How does a binder grip a surface where oily side chains sit among acidic ones? This site on a GCN5-like N-acetyltransferase from Bacillales offers phenylalanine and isoleucine to pack against, but its aspartates and glutamates are costly to bury without polar partners. The binder here is a 115-residue nanobody. All structures and binding outcomes are computed, with no experiment behind them.

Target: MLKVLKVVTDEQIQDAFNVRTKVFVEEQNVPSELEIDELEAEAAHFVLYNEGLPIGAGRFRVVDNYGKIERICVLKDQRKSGAGVLIMNAIEGYAKSFPLNLLKLNAQISAIPFYEKLGYTVVSSEFLDAGIPHKTMEKHI

Starting nanobody: QLQLVESGGGLVQAGGSMRLSCAASRNISADWVGWHRQAPGKQRELVANILFQLISYADSVKGRFTISRDNTKNTVYLQMNSLKVEDTAVYYCAAADPRIQKKYWGQGTQVTVSS

Backbone model:
């Protein structure tokens, strides 16, 4: 059973960061010093479990008048299970508890079709983040 | 509630070394911990942070400062080497519980680097 949780325990935050490390640092070769930042403290963290095994993660923070979705990832061998949609649904559901009308994210180029199916639209030209091409996407809520 | 107490500051000559300590009143092994500094008339800036095995540094201190953690003592350290006059500031420890989005600050420790 796939289950997304907003992090509230030590184990859950450790699990979320282990998944982020496996995907961004180990698979995508993001330098480990770029993976964490001071915004970890401001963000709500999310972890996805498959039968109690952590397989996905993401974070959400309020920036002025919009919600910023970041660090969305799923372990390579779990990406065909609809896992990314479950994480995004949980984060968007949480975002509705805030007086926000806009969500923003910076999508890796390869992930743009995934976010388009969820109602996001590209609003920027391409840029590099940690050496990986991205575009900014938005969704009005 | 979390209490943080910084220590180890003082006066040091340029080129010298100093180690700051941040003692926490509870286990902070799952907390984000950062060292910040604020020079007179400047905004507070993050210089180093740690969460689990992930560590990052500001460019201005990279290669000179090292953050580390001893979870058995609930203490985070900042080893500062090759100190420069521009490193003069009040250094603050911050810890944040990412589970409840709550950030706690120490009272700071003065570091003065003389030429």

Numbering runs sequentially along each chain, without an antibody scheme.

## Arg99 and Gln101

Editing Arg99 to Phe and Gln101 to Leu in the binder's CDR3 loop produces looser predicted binding than the start. The edits remove a salt bridge to target Asp10 and a hydrogen bond to the backbone of target Ala43. The mutant cannot be placed reliably, and neither edit can be singled out.

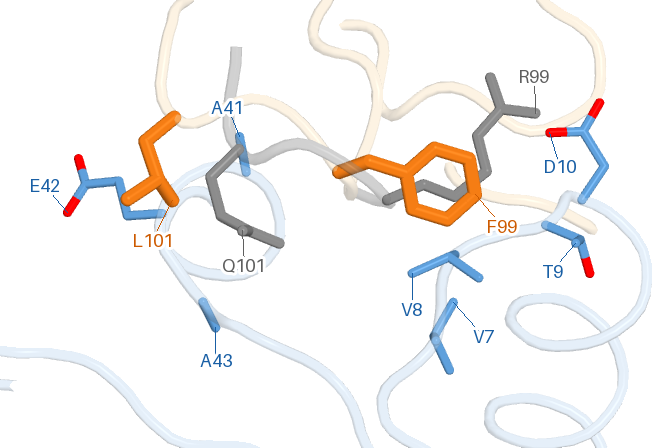
Arg99 to Phe and Gln101 to Leu near target Asp10 and Ala43, with old side chains gray, new ones orange and target residues blue. These views use one predicted model apiece and draw its polar contacts as dashes; a bond that most other predictions lack is treated as absent in the text.

## Gln53

Carrying Gln53 to His in CDR2, the binder is expected to attach less firmly. The glutamine only grazes target Gln14, Asn18 and Thr21, and the histidine's position is uncertain, so contacts explain little.

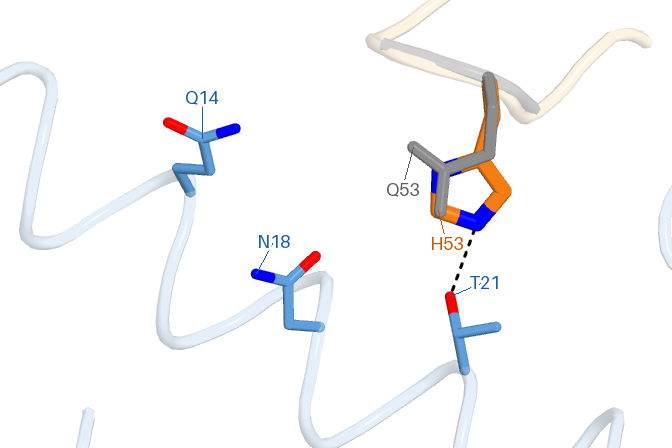
Gln53 to His beside target Gln14, Asn18 and Thr21.

## Trp32 and Arg99

The mutant with Trp32 to Gln and Arg99 to Thr is predicted to bind more tightly, becoming the best design so far. In CDR1, Gln32 keeps tryptophan's hydrogen bond to the target's Asp37 backbone and its contact with Glu40, but leaves Glu38. Thr99 gives up the salt bridge, stays against target Val8 and Thr9, and reaches Ile13. The salt bridge thus seems dispensable, though either edit could drive the gain.

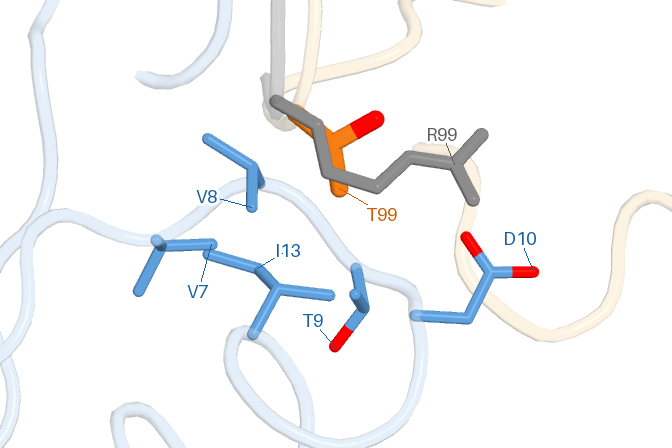
Arg99 to Thr beside target Val8, Thr9, Asp10 and Ile13.

## Asn49 and Gln101

Compared with the best design so far, Asn49 to Lys with Gln101 to Leu produces far looser predicted binding and no dependable placement. Asn49, in CDR2, skims target Ile36 and Asp37. Lysine may fit poorly there despite the nearby acid, while leucine cannot make the side-chain hydrogen bond to target Ala43.

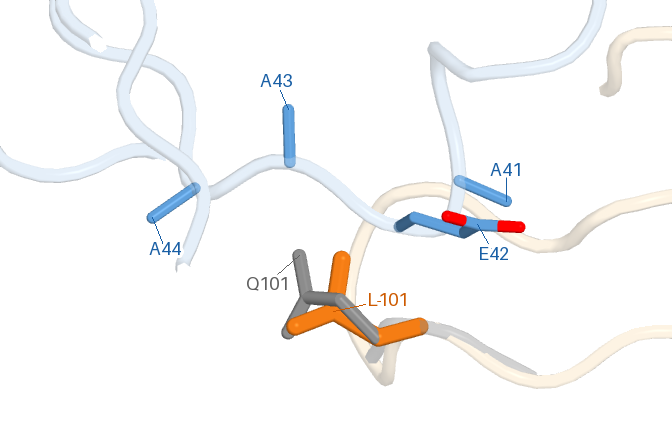
Gln101 to Leu, overlaid on the earlier pose, near target Ala41 through Ala44.

## Leu54

With Leu54 to Phe, the binder is expected to attach far less firmly. This CDR2 leucine nestles against target Ser32, Glu35 and Ile36. A rigid ring may not suit that space, although the mutant's geometry is unresolved.

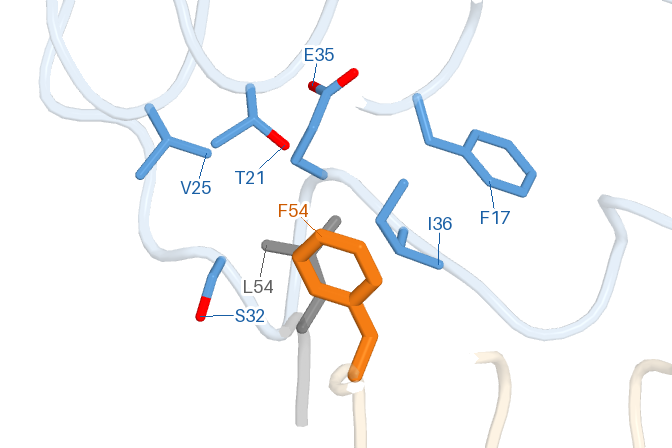
Leu54 to Phe near target Ser32, Glu35 and Ile36.

## Asn49

The Asn49 to Phe mutant is predicted to bind far less tightly, with no clear docking arrangement. A ring where asparagine only brushes target Ile36 and Asp37 could crowd the interface.

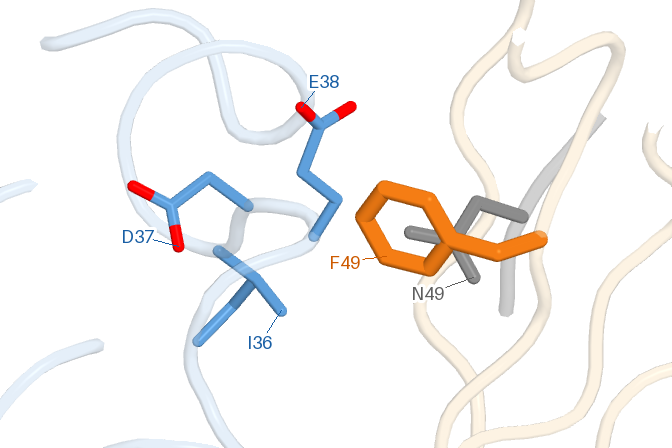
Asn49 to Phe beside target Ile36, Asp37 and Glu38.

## Phe52

Editing Phe52 to Ile gives far looser modelled binding. This CDR2 ring lies against Ile13, Gln14 and Phe17 on a target helix. Isoleucine's placement is uncertain, but the loss suggests that hydrophobicity alone cannot replace a broad, flat face.

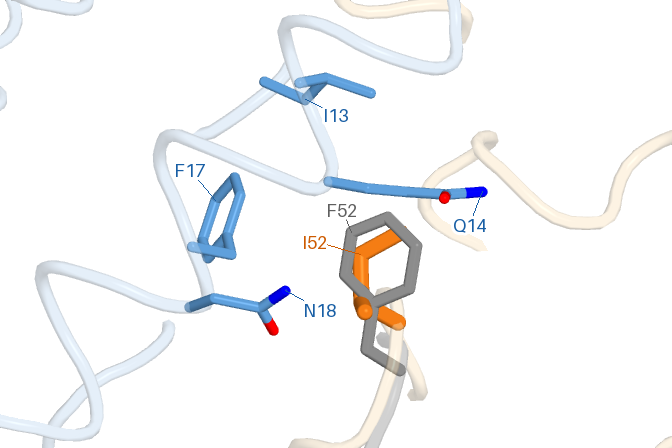
Phe52 to Ile near target Ile13, Gln14 and Phe17.

## Leu51 and Leu54

Carrying Leu51 to Lys and Leu54 to Glu, the binder is expected to hold far less firmly. Leu51 covers target Phe17, Ile36 and Glu40, while Leu54 adjoins target Glu35. No reliable structure emerges, but burying charge and bringing acids together are both plausible costs.

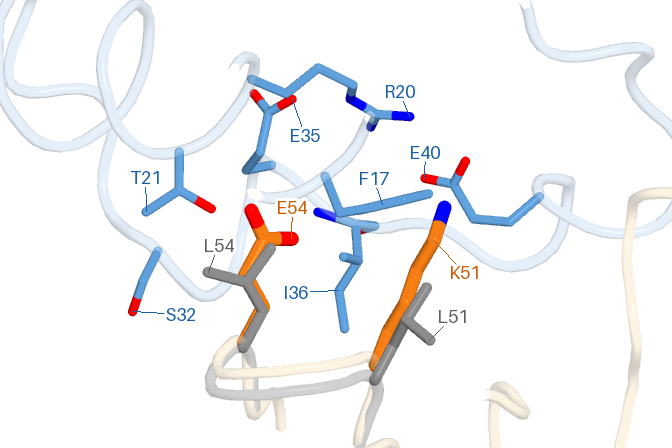
Leu51 to Lys and Leu54 to Glu, overlaid on the earlier pose, near target Phe17, Glu35 and Ile36.

## Gln32 and Asn49

The mutant combining Gln32 to His and Asn49 to Tyr is predicted to bind far less tightly. Histidine might miss the hydrogen bond to target Asp37, or tyrosine might crowd target Ile36. The modelled complex is too uncertain to tell.

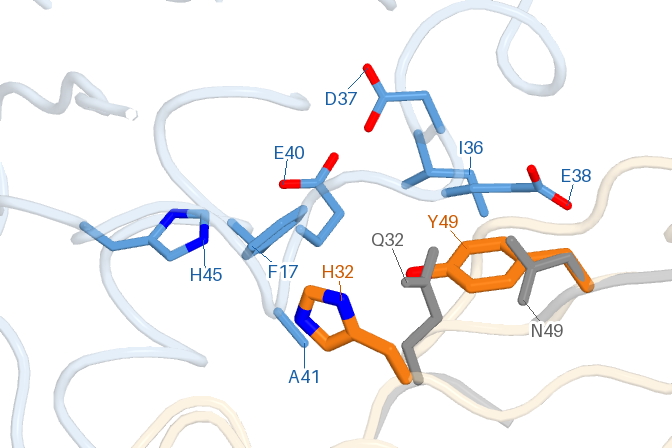
Gln32 to His and Asn49 to Tyr near target Ile36, Asp37 and Glu40.

## Gln32 and Phe52

Gln32 to Trp with Phe52 to Gly produces far looser predicted binding and an unsettled orientation. The starting design accommodates Trp32, so suspicion falls on stripping the ring from the target helix, though this pair cannot prove it.

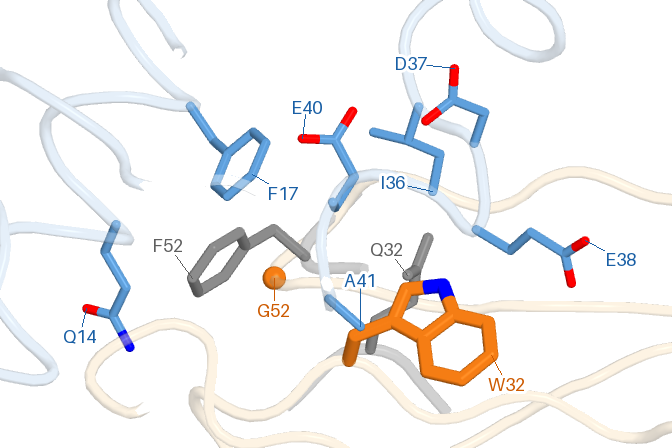
Gln32 to Trp and Phe52 to Gly near target Phe17, Asp37 and Glu40.

## Leu51 and Pro98

With Leu51 to Trp and Pro98 to Leu, the binder is expected to attach more firmly, and both edits carry forward. Trp51 retains target Phe17, Ile36 and Glu40 and adds Ile13 and Arg20. In CDR3, Leu98 keeps proline's contact with target Ile13 and extends to Glu40 and Ala41. Broader packing may explain the gain, but the edits' shares are unknown.

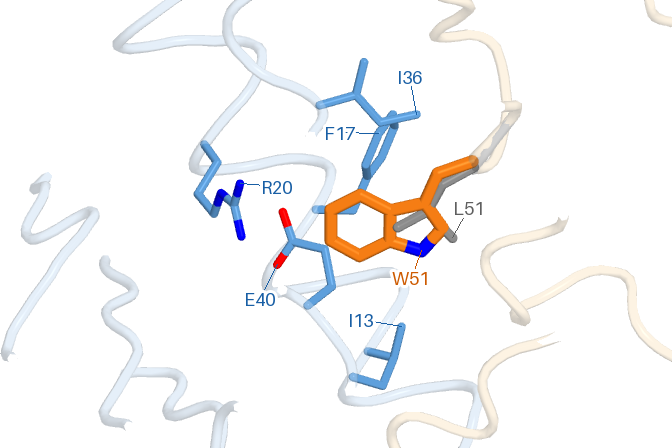
Leu51 to Trp among target Ile13, Phe17, Arg20, Ile36 and Glu40.

## Ala96

The Ala96 to Leu mutant is predicted to bind far less tightly than the best design so far. This CDR3 alanine meets target Ala41, probably leaving little room for leucine, which finds no convincing fit.

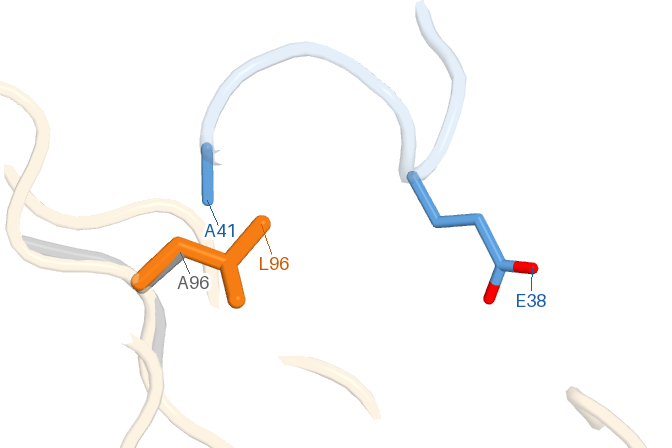
Ala96 to Leu near target Glu38 and Ala41.

## Gln53 again

Editing Gln53 to Leu yields far looser computed binding and no trustworthy structure. The glutamine now rests on target Phe17, a seemingly suitable partner for leucine, so contacts do not explain the loss.

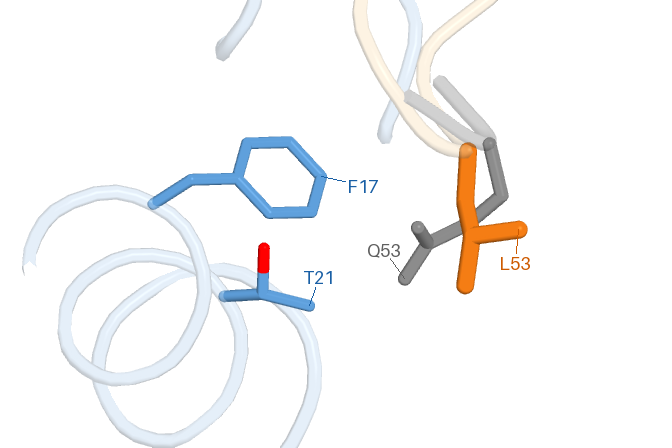
Gln53 to Leu, overlaid on the earlier pose, near target Phe17 and Thr21.

## Asn49 and Phe52

Carrying Asn49 to Phe and Phe52 to Tyr, the binder is expected to attach less firmly. Phe49 touches target Asp37 as well as Ile36, but Tyr52 loses target Ile13 and Phe17, keeping only Gln14. Binder Ala30 and Gln32 also lose packing, suggesting that added bulk shifts the interface.

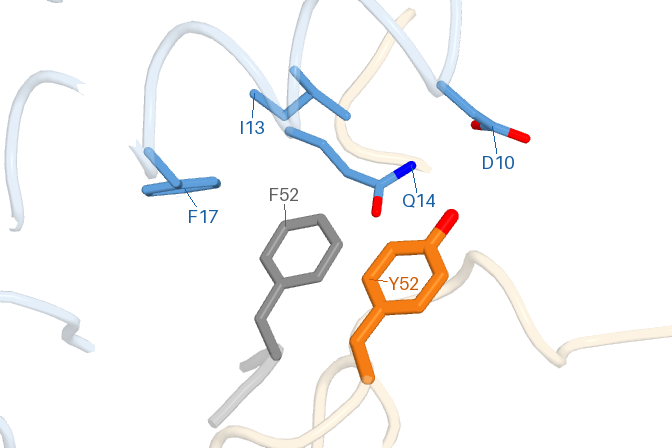
Phe52 to Tyr near target Ile13, Gln14 and Phe17.

## Trp51

The Trp51 to Ala mutant is predicted to bind far more tightly and becomes the best design so far. Alanine keeps target Phe17 and Ile36 while giving up Ile13, Arg20 and Glu40. Binder Leu98 now reaches target Phe17, so removing the large ring may let neighboring side chains settle better.

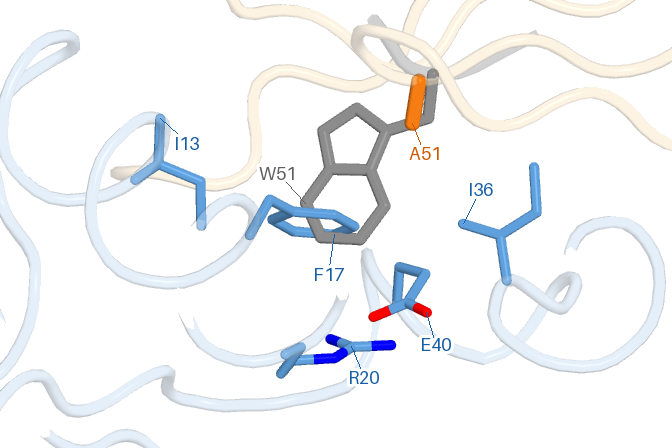
Trp51 to Ala near target Phe17, Arg20 and Ile36.

## Gln53 and Leu54

Gln53 to Ser with Leu54 to Gln produces looser predicted binding. Ser53 nearly loses glutamine's contact with target Thr21. Gln54 stays against target Ser32 and Ile36 and hydrogen-bonds to Thr21 and Glu35. Those bonds may not repay the lost packing and the cost of pulling an amide from water.

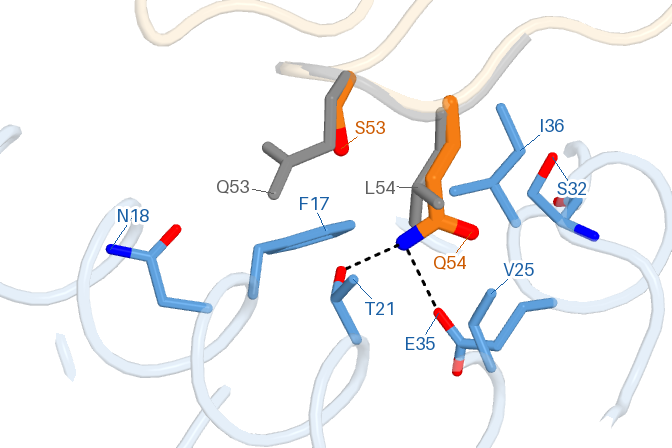
Gln53 to Ser and Leu54 to Gln near target Thr21, Glu35 and Ile36.

## Ala30 and Gln101

With Ala30 to Gly and Gln101 to Leu, the binder is expected to attach far less firmly. In CDR1, glycine lacks the methyl that rests on target Asp10. Leu101 still touches target Ala43 but loses its backbone hydrogen bond and the contacts with Ala41 and Ala44. Either edit could contribute.

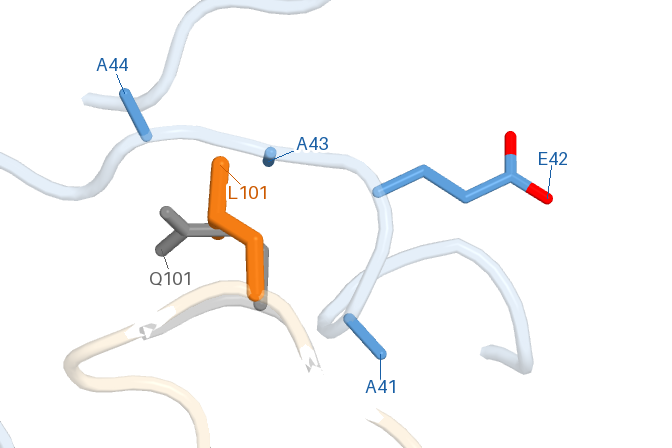
Gln101 to Leu beside target Ala41 through Ala44.

## What this target wants

The best design overall carries Trp32 to Gln, Leu51 to Ala, Pro98 to Leu and Arg99 to Thr. Its interface is confidently modelled, and its predicted binding is far tighter than the start's.

Final nanobody: QLQLVESGGGLVQAGGSMRLSCAASRNISADQVGWHRQAPGKQRELVANIAFQLISYADSVKGRFTISRDNTKNTVYLQMNSLKVEDTAVYYCAAADLTIQKKYWGQGTQVTVSS

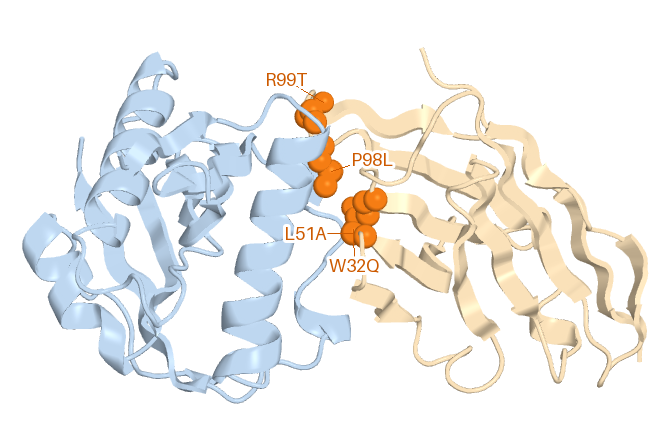
The final complex, with the target pale blue, the binder pale orange and side chains that differ from the start as orange spheres.

The predictions favor closely fitted nonpolar packing over target Ile13, Phe17 and Ile36. The binder supplies it with a flat Phe52, aliphatic Leu54 and Leu98, and a small Ala51, which does far better than tryptophan alongside Leu98. Around this core, binder Gln32 and Gln101 hydrogen-bond to the target backbone, Gln53 meets target Thr21, and Thr99 lies against target Val8 and Thr9. Binder Lys62, in the framework, pairs with target Glu33.

The predictions disfavor extra bulk at binder positions 49 and 96, and every tested replacement of Phe52, Gln53 or Leu54. Mutants with Leu101 or with charges in the core also fare worse, although those edits are never tested alone.